The starting design is a nanobody of 113 residues that lies against its target, a DUF2442 domain-containing protein from Cyanophyceae, using its three CDR loops and one face of its framework.

Starting design: DVQLQASGGGSVQAGGSLRLSCVASQNISIFPLLGWYRQVPGSQRERVALIIRDRIEYAGSVEGRFTISRDNAKNSIYLQMNNLKPEDSAVYYCRASRSRSYWGQGTQVTVSS

Target: MNTLAIQTDIRVKNVLIHEDAFSVELMDGRTLTTPLAWFPRLLKANPEQLQKWEICGGGYGIHWEEIDEDISTEGLLRGAAAPQNQRQSLV

The two are predicted to dock like this:
């Protein structure tokens, strides 16, 4: 393997919590920003609970113990490519 | 949509074994997250075991005793539970998740001392 810049790496590097969304930084340099409203348990949680995320699944998952939520990076990427009607629902 | 049917629960003496099965209505290979959770009435549901892509996570309380596995050809997720303890008694729920989560109906496990 001559270079890692050619390969994707969807493991979590960091999670940033915003007022109405969260951003997942991936090890390959991409960032996925997703509305909290896509995950009702995250939307209803208070900011302190949202900050207590943990990386799991060897980097491919995010766990919130106090909220009882687990999210995969592959699931987020597939949601970002969602059909037109799903995007209309979120607006 | 996907439907999950959990089975294999029952009553067993402490130290015994059970194998839980969860059969999906469609190919489980499309789900990056598969798992088993458990809940005792009045308590928060807790994670037991997850498969996320090629990685497996266990709750510390079950590590070394429980094994999660999958069989894509049978659209099934399994939880082998060995050396069961009374504190393992709960309703066990299977989960499959991609952009949204699907849950089985639960199967009761009761371990008597």
């Amino acid at each position: 393997m001559n270079t890692l810049a050619i390969q994707t790496d969807i493991r979590v590097k960091n999670v940033l919590i915003h007022e109405d969304a969260f951003s997942v930084e991936l090890m390959d340099g991409r960032t996925l920003t997703t509305p909290l409203a896509w995950f009702p348990r995250l939307l209803k949680a208070n900011p302190e609970q949202l900050q207590k995320w943990e990386i799991c699944g060897g980097g491919y998952g995010i766990h919130w113990e106090e909220i009882d939520e687990d999210i995969s990076t592959e699931g987020l990427l597939r949601g970002a490519a969602a059909p037109q009607n799903q995007r209309q629902s979120l607006v | 949509d996907v439907q999950l049917q959990a089975s294999g629960g029952g009553s067993v003496q402490a130290g015994g074994s059970l194998r839980l099965s969860c059969v999906a209505s469609q190919n489980i290979s499309i789900f990056p997250l598969l798992g088993w959770y458990r809940q005792v009435p009045g308590s928060q549901r807790e994670r037991v075991a997850l498969i996320i892509r090629d990685r497996i996570e266990y709750a510390g309380s079950v590590e070394g005793r429980f094994t999660i596995s999958r069989d894509n050809a049978k659209n099934s997720i399994y939880l082998q539970m060995n050396n069961l303890k009374p504190e393992d008694s709960a309703v066990y729920y299977c989960r499959a998740s991609r952009s949204r989560s699907y849950w089985g109906q639960g199967t009761q496990v009761t371990v008597s001392s």

Structures and outcomes here are all computed rather than measured, so every verdict on binding is a prediction from a modelled interface. Numbering runs sequentially along each chain, without an antibody scheme.

Much of the binder gathers around an acidic strand of the target, Asp68, Glu69 and Asp70. The binder's Arg45, Arg47 and Arg95 form salt bridges there, while its Tyr37 hydrogen-bonds to Asp70 and its Leu33 and Leu50 rest against that same residue. In CDR2, Ile52, Arg53, Arg55 and Glu57 cover the target's stretch from Cys56 to Tyr60. In CDR3, Arg98 lies against the target's Arg78.

What happens with aspartate in place of Glu57, in the binder's CDR2?

Prediction: Predicted affinity is far lower, and the starting design remains the running best. Glu57 lies against the target's Cys56 and Gly57 and hydrogen-bonds to the Gly57 backbone. Aspartate keeps the charge on a side chain one carbon shorter, but this variant cannot be placed reliably on the target, so there are no new contacts to explain the loss.

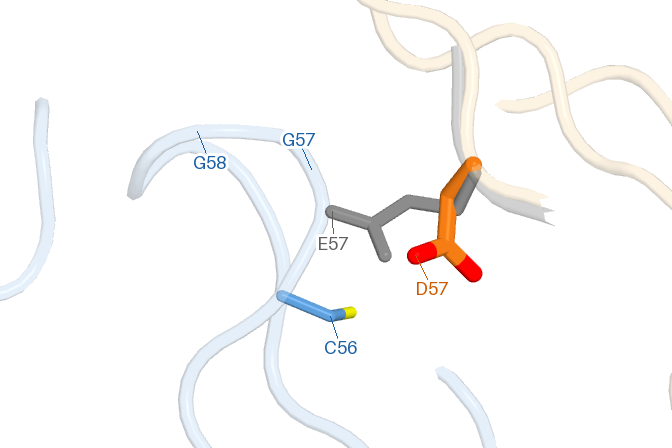
Aspartate (orange) in place of Glu57 (gray), laid onto the earlier design's pose, with the target's Cys56, Gly57 and Gly58 in blue. Only one of the repeated predictions is pictured each time, with dashes for its possible hydrogen bonds; some don't hold up in repeat predictions, and the text doesn't count them.

What about aspartate in place of Arg53, in the same loop?

Prediction: This replacement is predicted to diminish binding greatly, and it is dropped. Arg53 leans on the target's Tyr60, whereas the variant has no dependable modelled position. A long, positive side chain generally suits an aromatic ring better than a short, negative one, which may be part of the reason.

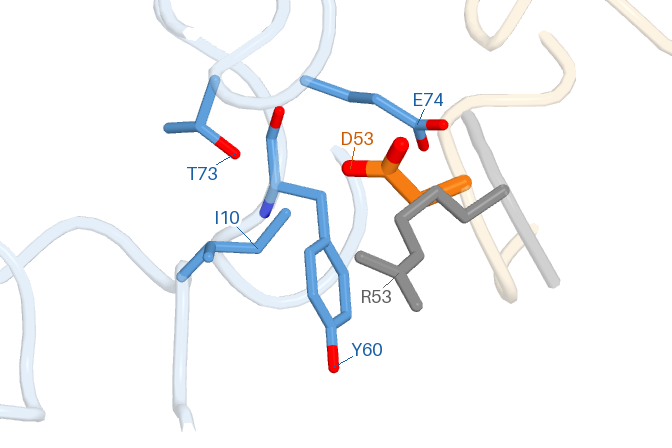
Aspartate in place of Arg53, overlaid on the earlier pose near the target's Tyr60, Thr73 and Glu74.

How does the binder fare with glutamine in place of Ile52?

Prediction: It is expected to bind much more weakly, so isoleucine stays. Ile52 sits against the target's Gly57 and Tyr60; with glutamine, the arrangement of the complex is uncertain. A glycine and an aromatic ring plausibly offer a better seat to a compact hydrocarbon than to a flexible polar amide.

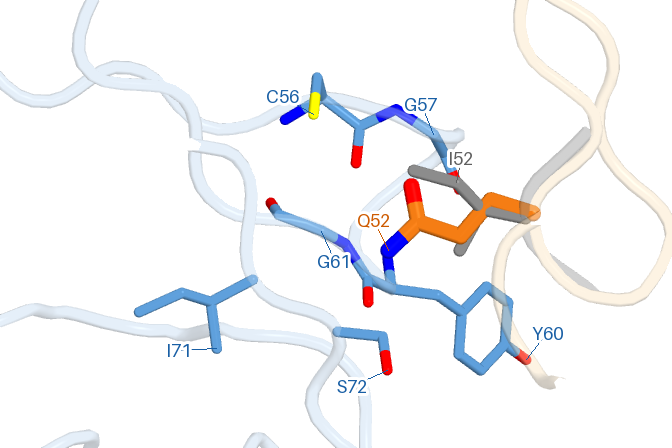
Glutamine in place of Ile52, set onto the earlier pose beside the target's Gly57, Tyr60 and Gly61.

Over in CDR3, what does aspartate in place of Arg98 do?

Prediction: It is expected to enhance affinity, and the variant becomes the running best. Arg98 presses a positive charge against the target's equally positive Arg78, while Asp98 only grazes that residue and the target's Gly75. Elsewhere, the target's Arg78 gains a hydrogen bond to the binder's Ile30 backbone and contact with its Pro32, and the binder's Arg53 forms a salt bridge with the target's Glu74. Since aspartate itself touches so little, the benefit probably comes from relieving repulsion and letting the surroundings settle.

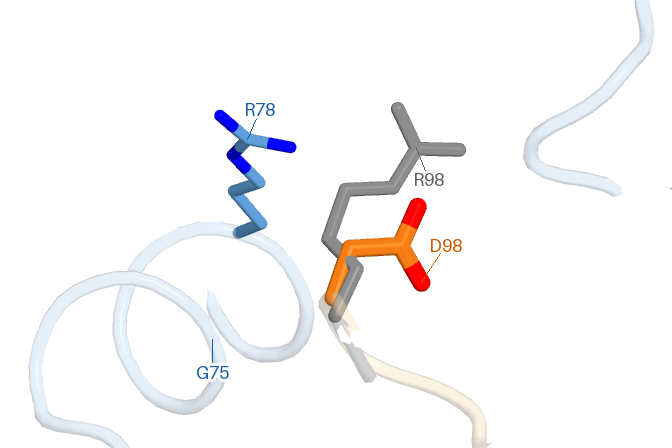
Aspartate in place of Arg98, with the target's Gly75 and Arg78.

Next door, what comes of leucine in place of Ser99?

Prediction: Predicted affinity is higher, and Leu99 joins Asp98 in the running best. Serine merely brushes the target's Gly75, Arg78 and Gly79. Leucine nestles against the target's Trp38, Phe39, Leu76 and Gly79, a largely hydrophobic patch. Covering that nonpolar surface is the likely source of the gain.

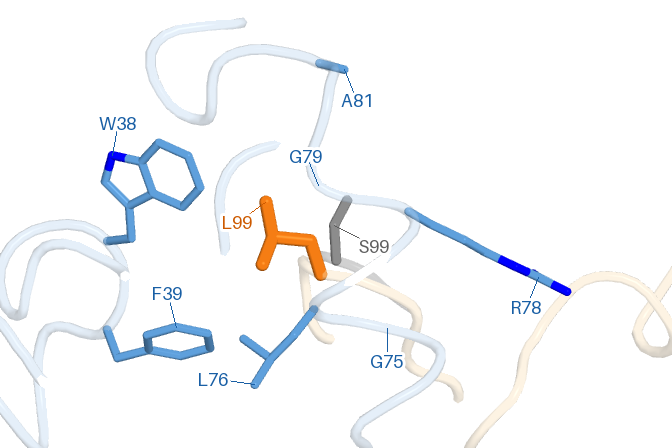
Leucine in place of Ser99, among the target's Trp38, Phe39, Leu76 and Gly79.

Back in CDR2, what follows from histidine in place of Arg55?

Prediction: This step is predicted to boost binding, and His55 is carried forward. In the running best, Arg55 touches the target's Gly57 and Tyr60. Histidine keeps those contacts and adds the target's Gly58, while the binder's Ile52 regains contact with Gly57. A compact, flat ring may lie more neatly along this glycine-rich loop than a long, flexible chain.

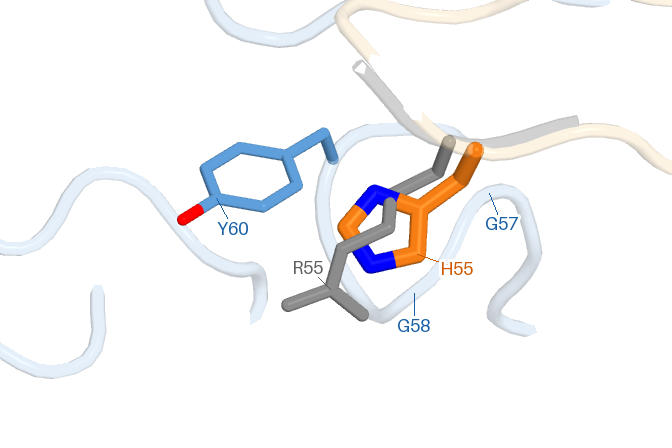
Histidine in place of Arg55, beside the target's Gly57, Gly58 and Tyr60.

With His55 present, what is the effect of serine in place of Leu99?

Prediction: The reversal is expected to reduce affinity, so leucine is kept. Serine gives up the target's Trp38, Phe39 and Leu76 and only skims its Gly75 and Gly79. A new hydrogen bond from the binder's Gln44 to the backbone of the target's Glu66 does not make up the difference, which supports the hydrophobic reading of this site.

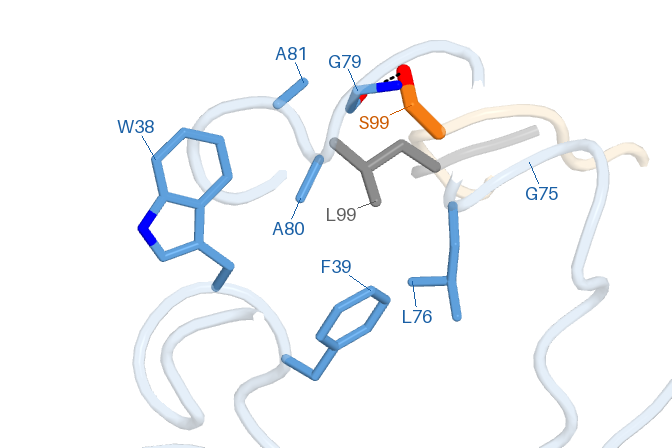
Serine in place of Leu99, with the target's Trp38, Phe39, Gly75, Leu76 and Gly79.

What if the binder carries serine in place of Arg95, at the base of CDR3?

Prediction: It is predicted to bind more weakly, and the running best stands. Arg95 makes a salt bridge with the target's Glu69 and a hydrogen bond to the backbone of its Asp70. Serine, short and uncharged, holds no lasting contact with the target. The binder's Leu33 and Tyr37 pick up contacts with the target's Ile71 and Asp68, respectively, but these apparently cannot compensate.

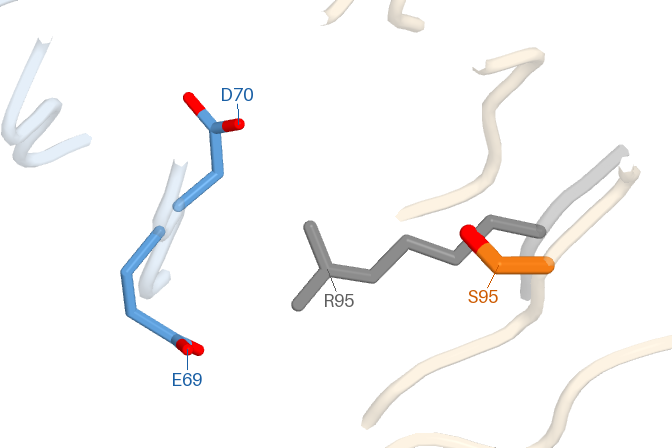
Serine in place of Arg95, opposite the target's Glu69 and Asp70.

And asparagine in place of Arg95?

Prediction: Predicted affinity is again lower, and arginine stays. Asparagine can donate hydrogen bonds, yet it keeps neither the salt bridge to the target's Glu69 nor the bond to the Asp70 backbone, and finds no stable alternative. The binder's Leu33 also loses touch with the target's Ser72. Polarity alone seems insufficient without arginine's reach and charge.

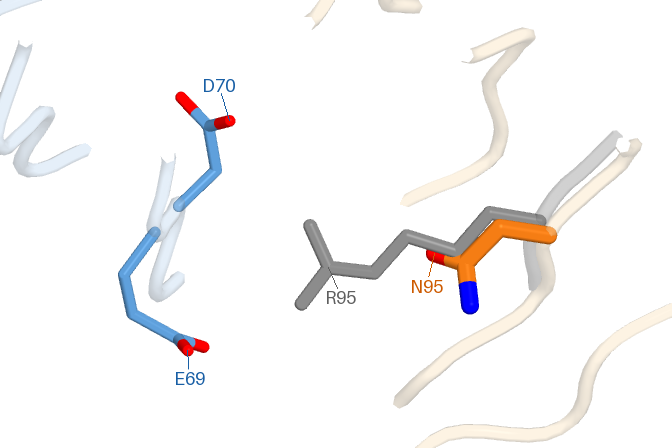
Asparagine in place of Arg95, with the target's Glu69 and Asp70.

How does aspartate in place of Glu57 play out on the present running best?

Prediction: This time it is predicted to boost binding, and Asp57 is adopted. Aspartate keeps the hydrogen bond to the backbone of the target's Gly57 while shedding glutamate's packing against Cys56 and Gly57. Farther away, the binder's Leu33 meets the target's Ile71, its Tyr37 meets the target's Asp68, and its Gln44 hydrogen-bonds to the target's Glu66 backbone.

The same replacement brings a large predicted loss in the starting design. The binder now also carries His55, Asp98 and Leu99, which together may steady the complex enough to accommodate the shorter side chain, although no step isolates which of them matters. A verdict on a replacement belongs to the sequence in which it is made.

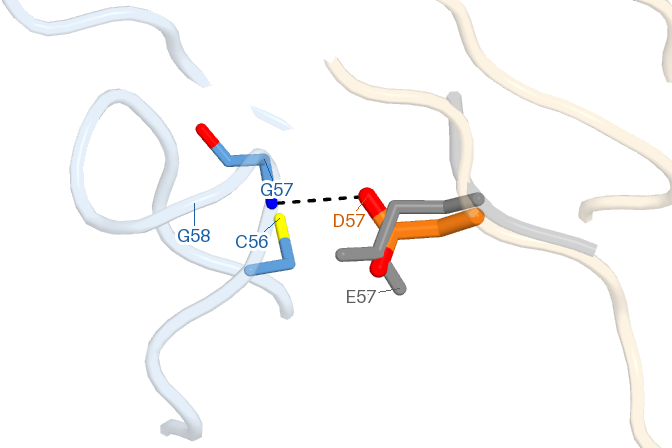
Aspartate in place of Glu57, next to the target's Cys56, Gly57 and Gly58.

What does glycine in place of Arg95 bring?

Prediction: It is expected to reduce affinity and is set aside. With no side chain, the position loses its links to the target's Glu69 and Asp70. The binder's Leu33 also parts from the target's Ile71 and Ser72, and its Gln44 loses the bond to the target's Glu66. As with serine and asparagine, the likeliest cost is the missing anchor on the acidic strand.

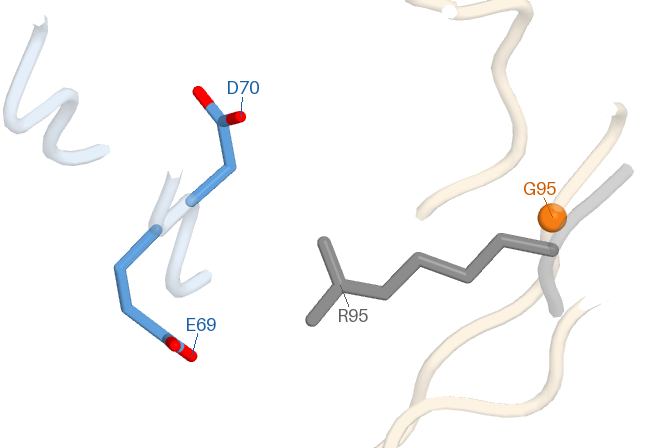
Glycine in place of Arg95, across from the target's Glu69 and Asp70.

Where does phenylalanine in place of Asp57 lead?

Prediction: Predicted affinity is far lower, so Asp57 remains. The ring lies against the target's Cys56 and Gly57 but cannot make aspartate's hydrogen bond to the Gly57 backbone. The binder's Arg47 gains a hydrogen bond to the target's His63, while its Tyr37 loses contact with the target's Asp68. Covering a polar backbone group without giving it a partner may explain the loss, since both glutamate and aspartate can supply that bond.

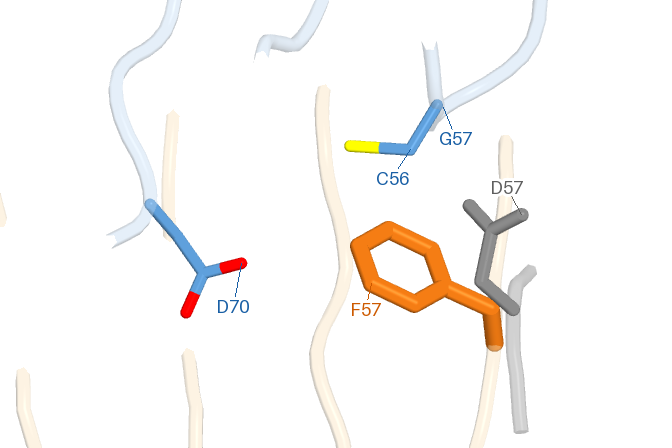
Phenylalanine in place of Asp57, with the target's Cys56, Gly57 and Asp70.

How does valine in place of Leu99 compare?

Prediction: Predicted affinity is about the same, and the running best keeps leucine. Valine reaches the same target residues, Trp38, Phe39, Leu76 and Gly79, and adds Gly75. Set beside the serine result, this suggests that the patch cares more about nonpolar character than about exact shape.

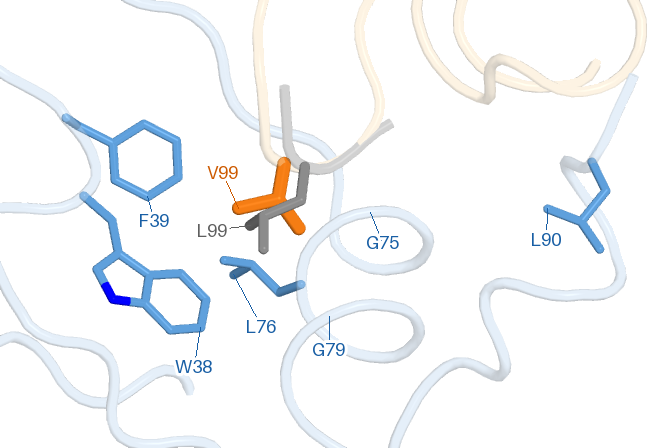
Valine in place of Leu99, amid the target's Trp38, Phe39, Gly75, Leu76 and Gly79.

What should we expect from lysine in place of Asp98?

Prediction: The variant is predicted to bind more weakly, and aspartate is retained. Asp98 has only glancing contact with the target's Ser72, Gly75 and Arg78, whereas lysine lies directly against Arg78. That puts a positive charge back beside another, so repulsion is a reasonable explanation for both lysine and the original arginine. Closer contact need not be favorable contact.

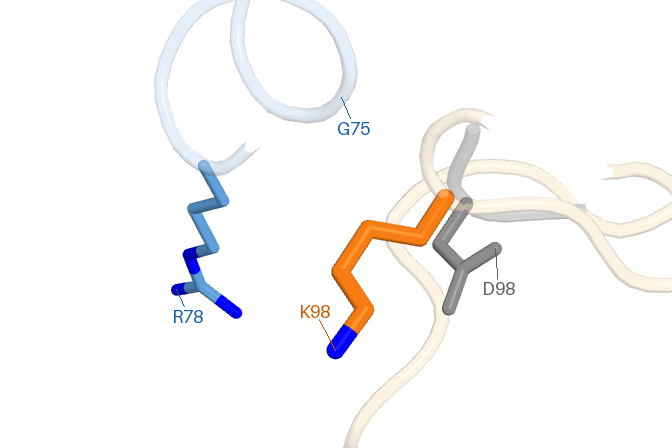
Lysine in place of Asp98, near the target's Gly75 and Arg78.

Farther along CDR3, what about tyrosine in place of Arg100?

Prediction: Binding is expected to be essentially unchanged, and the replacement is not taken up. Arg100 has no persistent contact with the target. Tyrosine reaches the target's Ala80, but the binder's Leu99 loses contact with the target's Leu76, and the two changes may simply cancel.

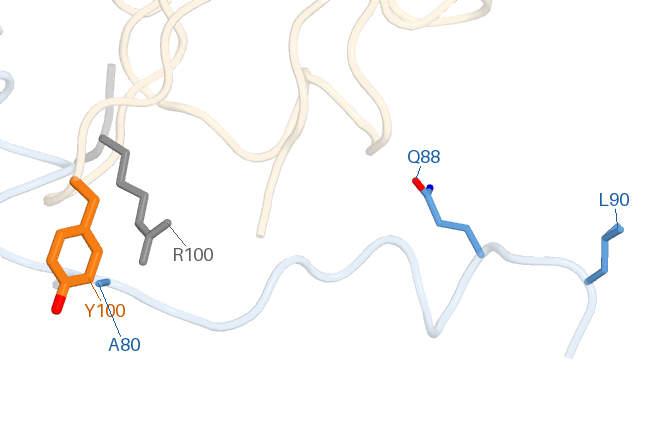
Tyrosine in place of Arg100, with the target's Ala80, Gln88 and Leu90.

What happens in CDR2 with proline in place of His55?

Prediction: This step is predicted to diminish binding, so histidine stays. Proline touches the same target residues, Gly57, Gly58 and Tyr60, so the local contacts do not explain the result. Elsewhere, the binder's Tyr37 comes away from the target's Asp68, and its Gln44 loses the hydrogen bond to the target's Glu66. Proline's constrained backbone may shift how the whole nanobody sits.

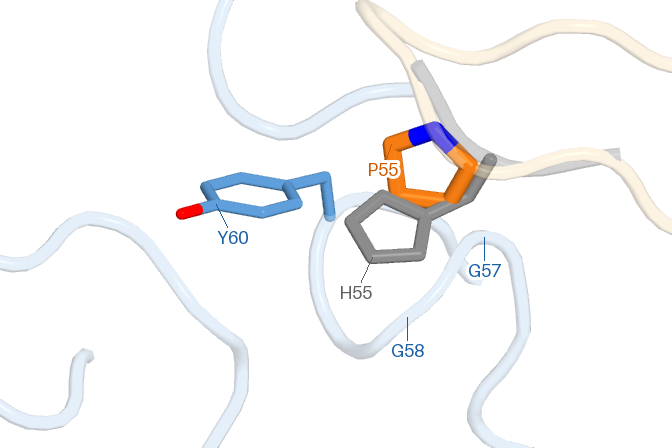
Proline in place of His55, alongside the target's Gly57, Gly58 and Tyr60.

In CDR1, what is the effect of phenylalanine in place of Leu33?

Prediction: It is expected to reduce affinity sharply, and leucine is kept. Leu33 fits against the target's Asp70, Ile71 and Ser72. Phenylalanine retains Asp70 and Ser72 but loses Ile71, and the salt bridge between the binder's Arg47 and the target's Asp70 disappears. The larger, rigid ring probably crowds the side chains gathered around Asp70.

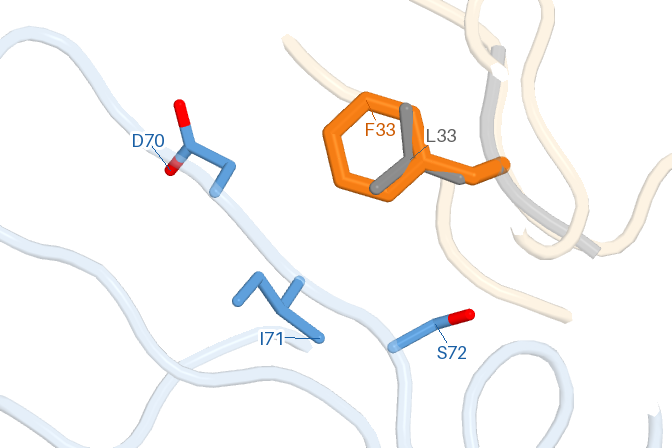
Phenylalanine in place of Leu33, against the target's Asp70, Ile71 and Ser72.

The best design overall has histidine in place of Arg55, aspartate in place of Glu57, aspartate in place of Arg98 and leucine in place of Ser99. It is predicted to bind far more tightly than the starting design, and its interface is modelled with confidence.

Final design: DVQLQASGGGSVQAGGSLRLSCVASQNISIFPLLGWYRQVPGSQRERVALIIRDHIDYAGSVEGRFTISRDNAKNSIYLQMNNLKPEDSAVYYCRASDLRSYWGQGTQVTVSS

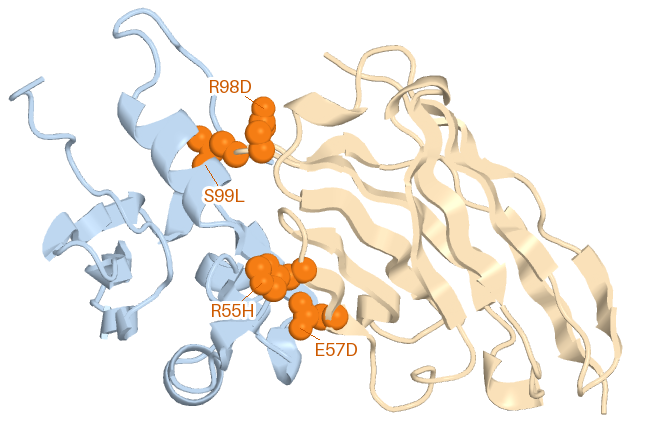
The whole final complex, with the target in pale blue, the binder in pale orange and the side chains that differ from the start as orange spheres.

What, then, does this target want from a binder? Along its acidic strand, Asp68 to Asp70, the predictions favor a long, positive arginine at binder position 95 and leucine at 33. The binder's Tyr37, Arg45, Arg47 and Leu50 also engage that strand, although no step tests them. Against the target's Gly57 to Tyr60 loop, they favor the binder's Ile52, Arg53 and His55, with a hydrogen-bond acceptor at 57: glutamate in the starting design, aspartate once the other replacements are present. On the target's Trp38, Phe39 and Leu76, they favor an aliphatic side chain at binder position 99, with leucine and valine about equal. Near the target's Arg78, they favor aspartate at 98.

On the binder, the predictions argue against a positive charge at 98, short neutral residues at 95, serine at 99, glutamine at 52, aspartate at 53, proline at 55, and a bulky phenylalanine at either 33 or 57.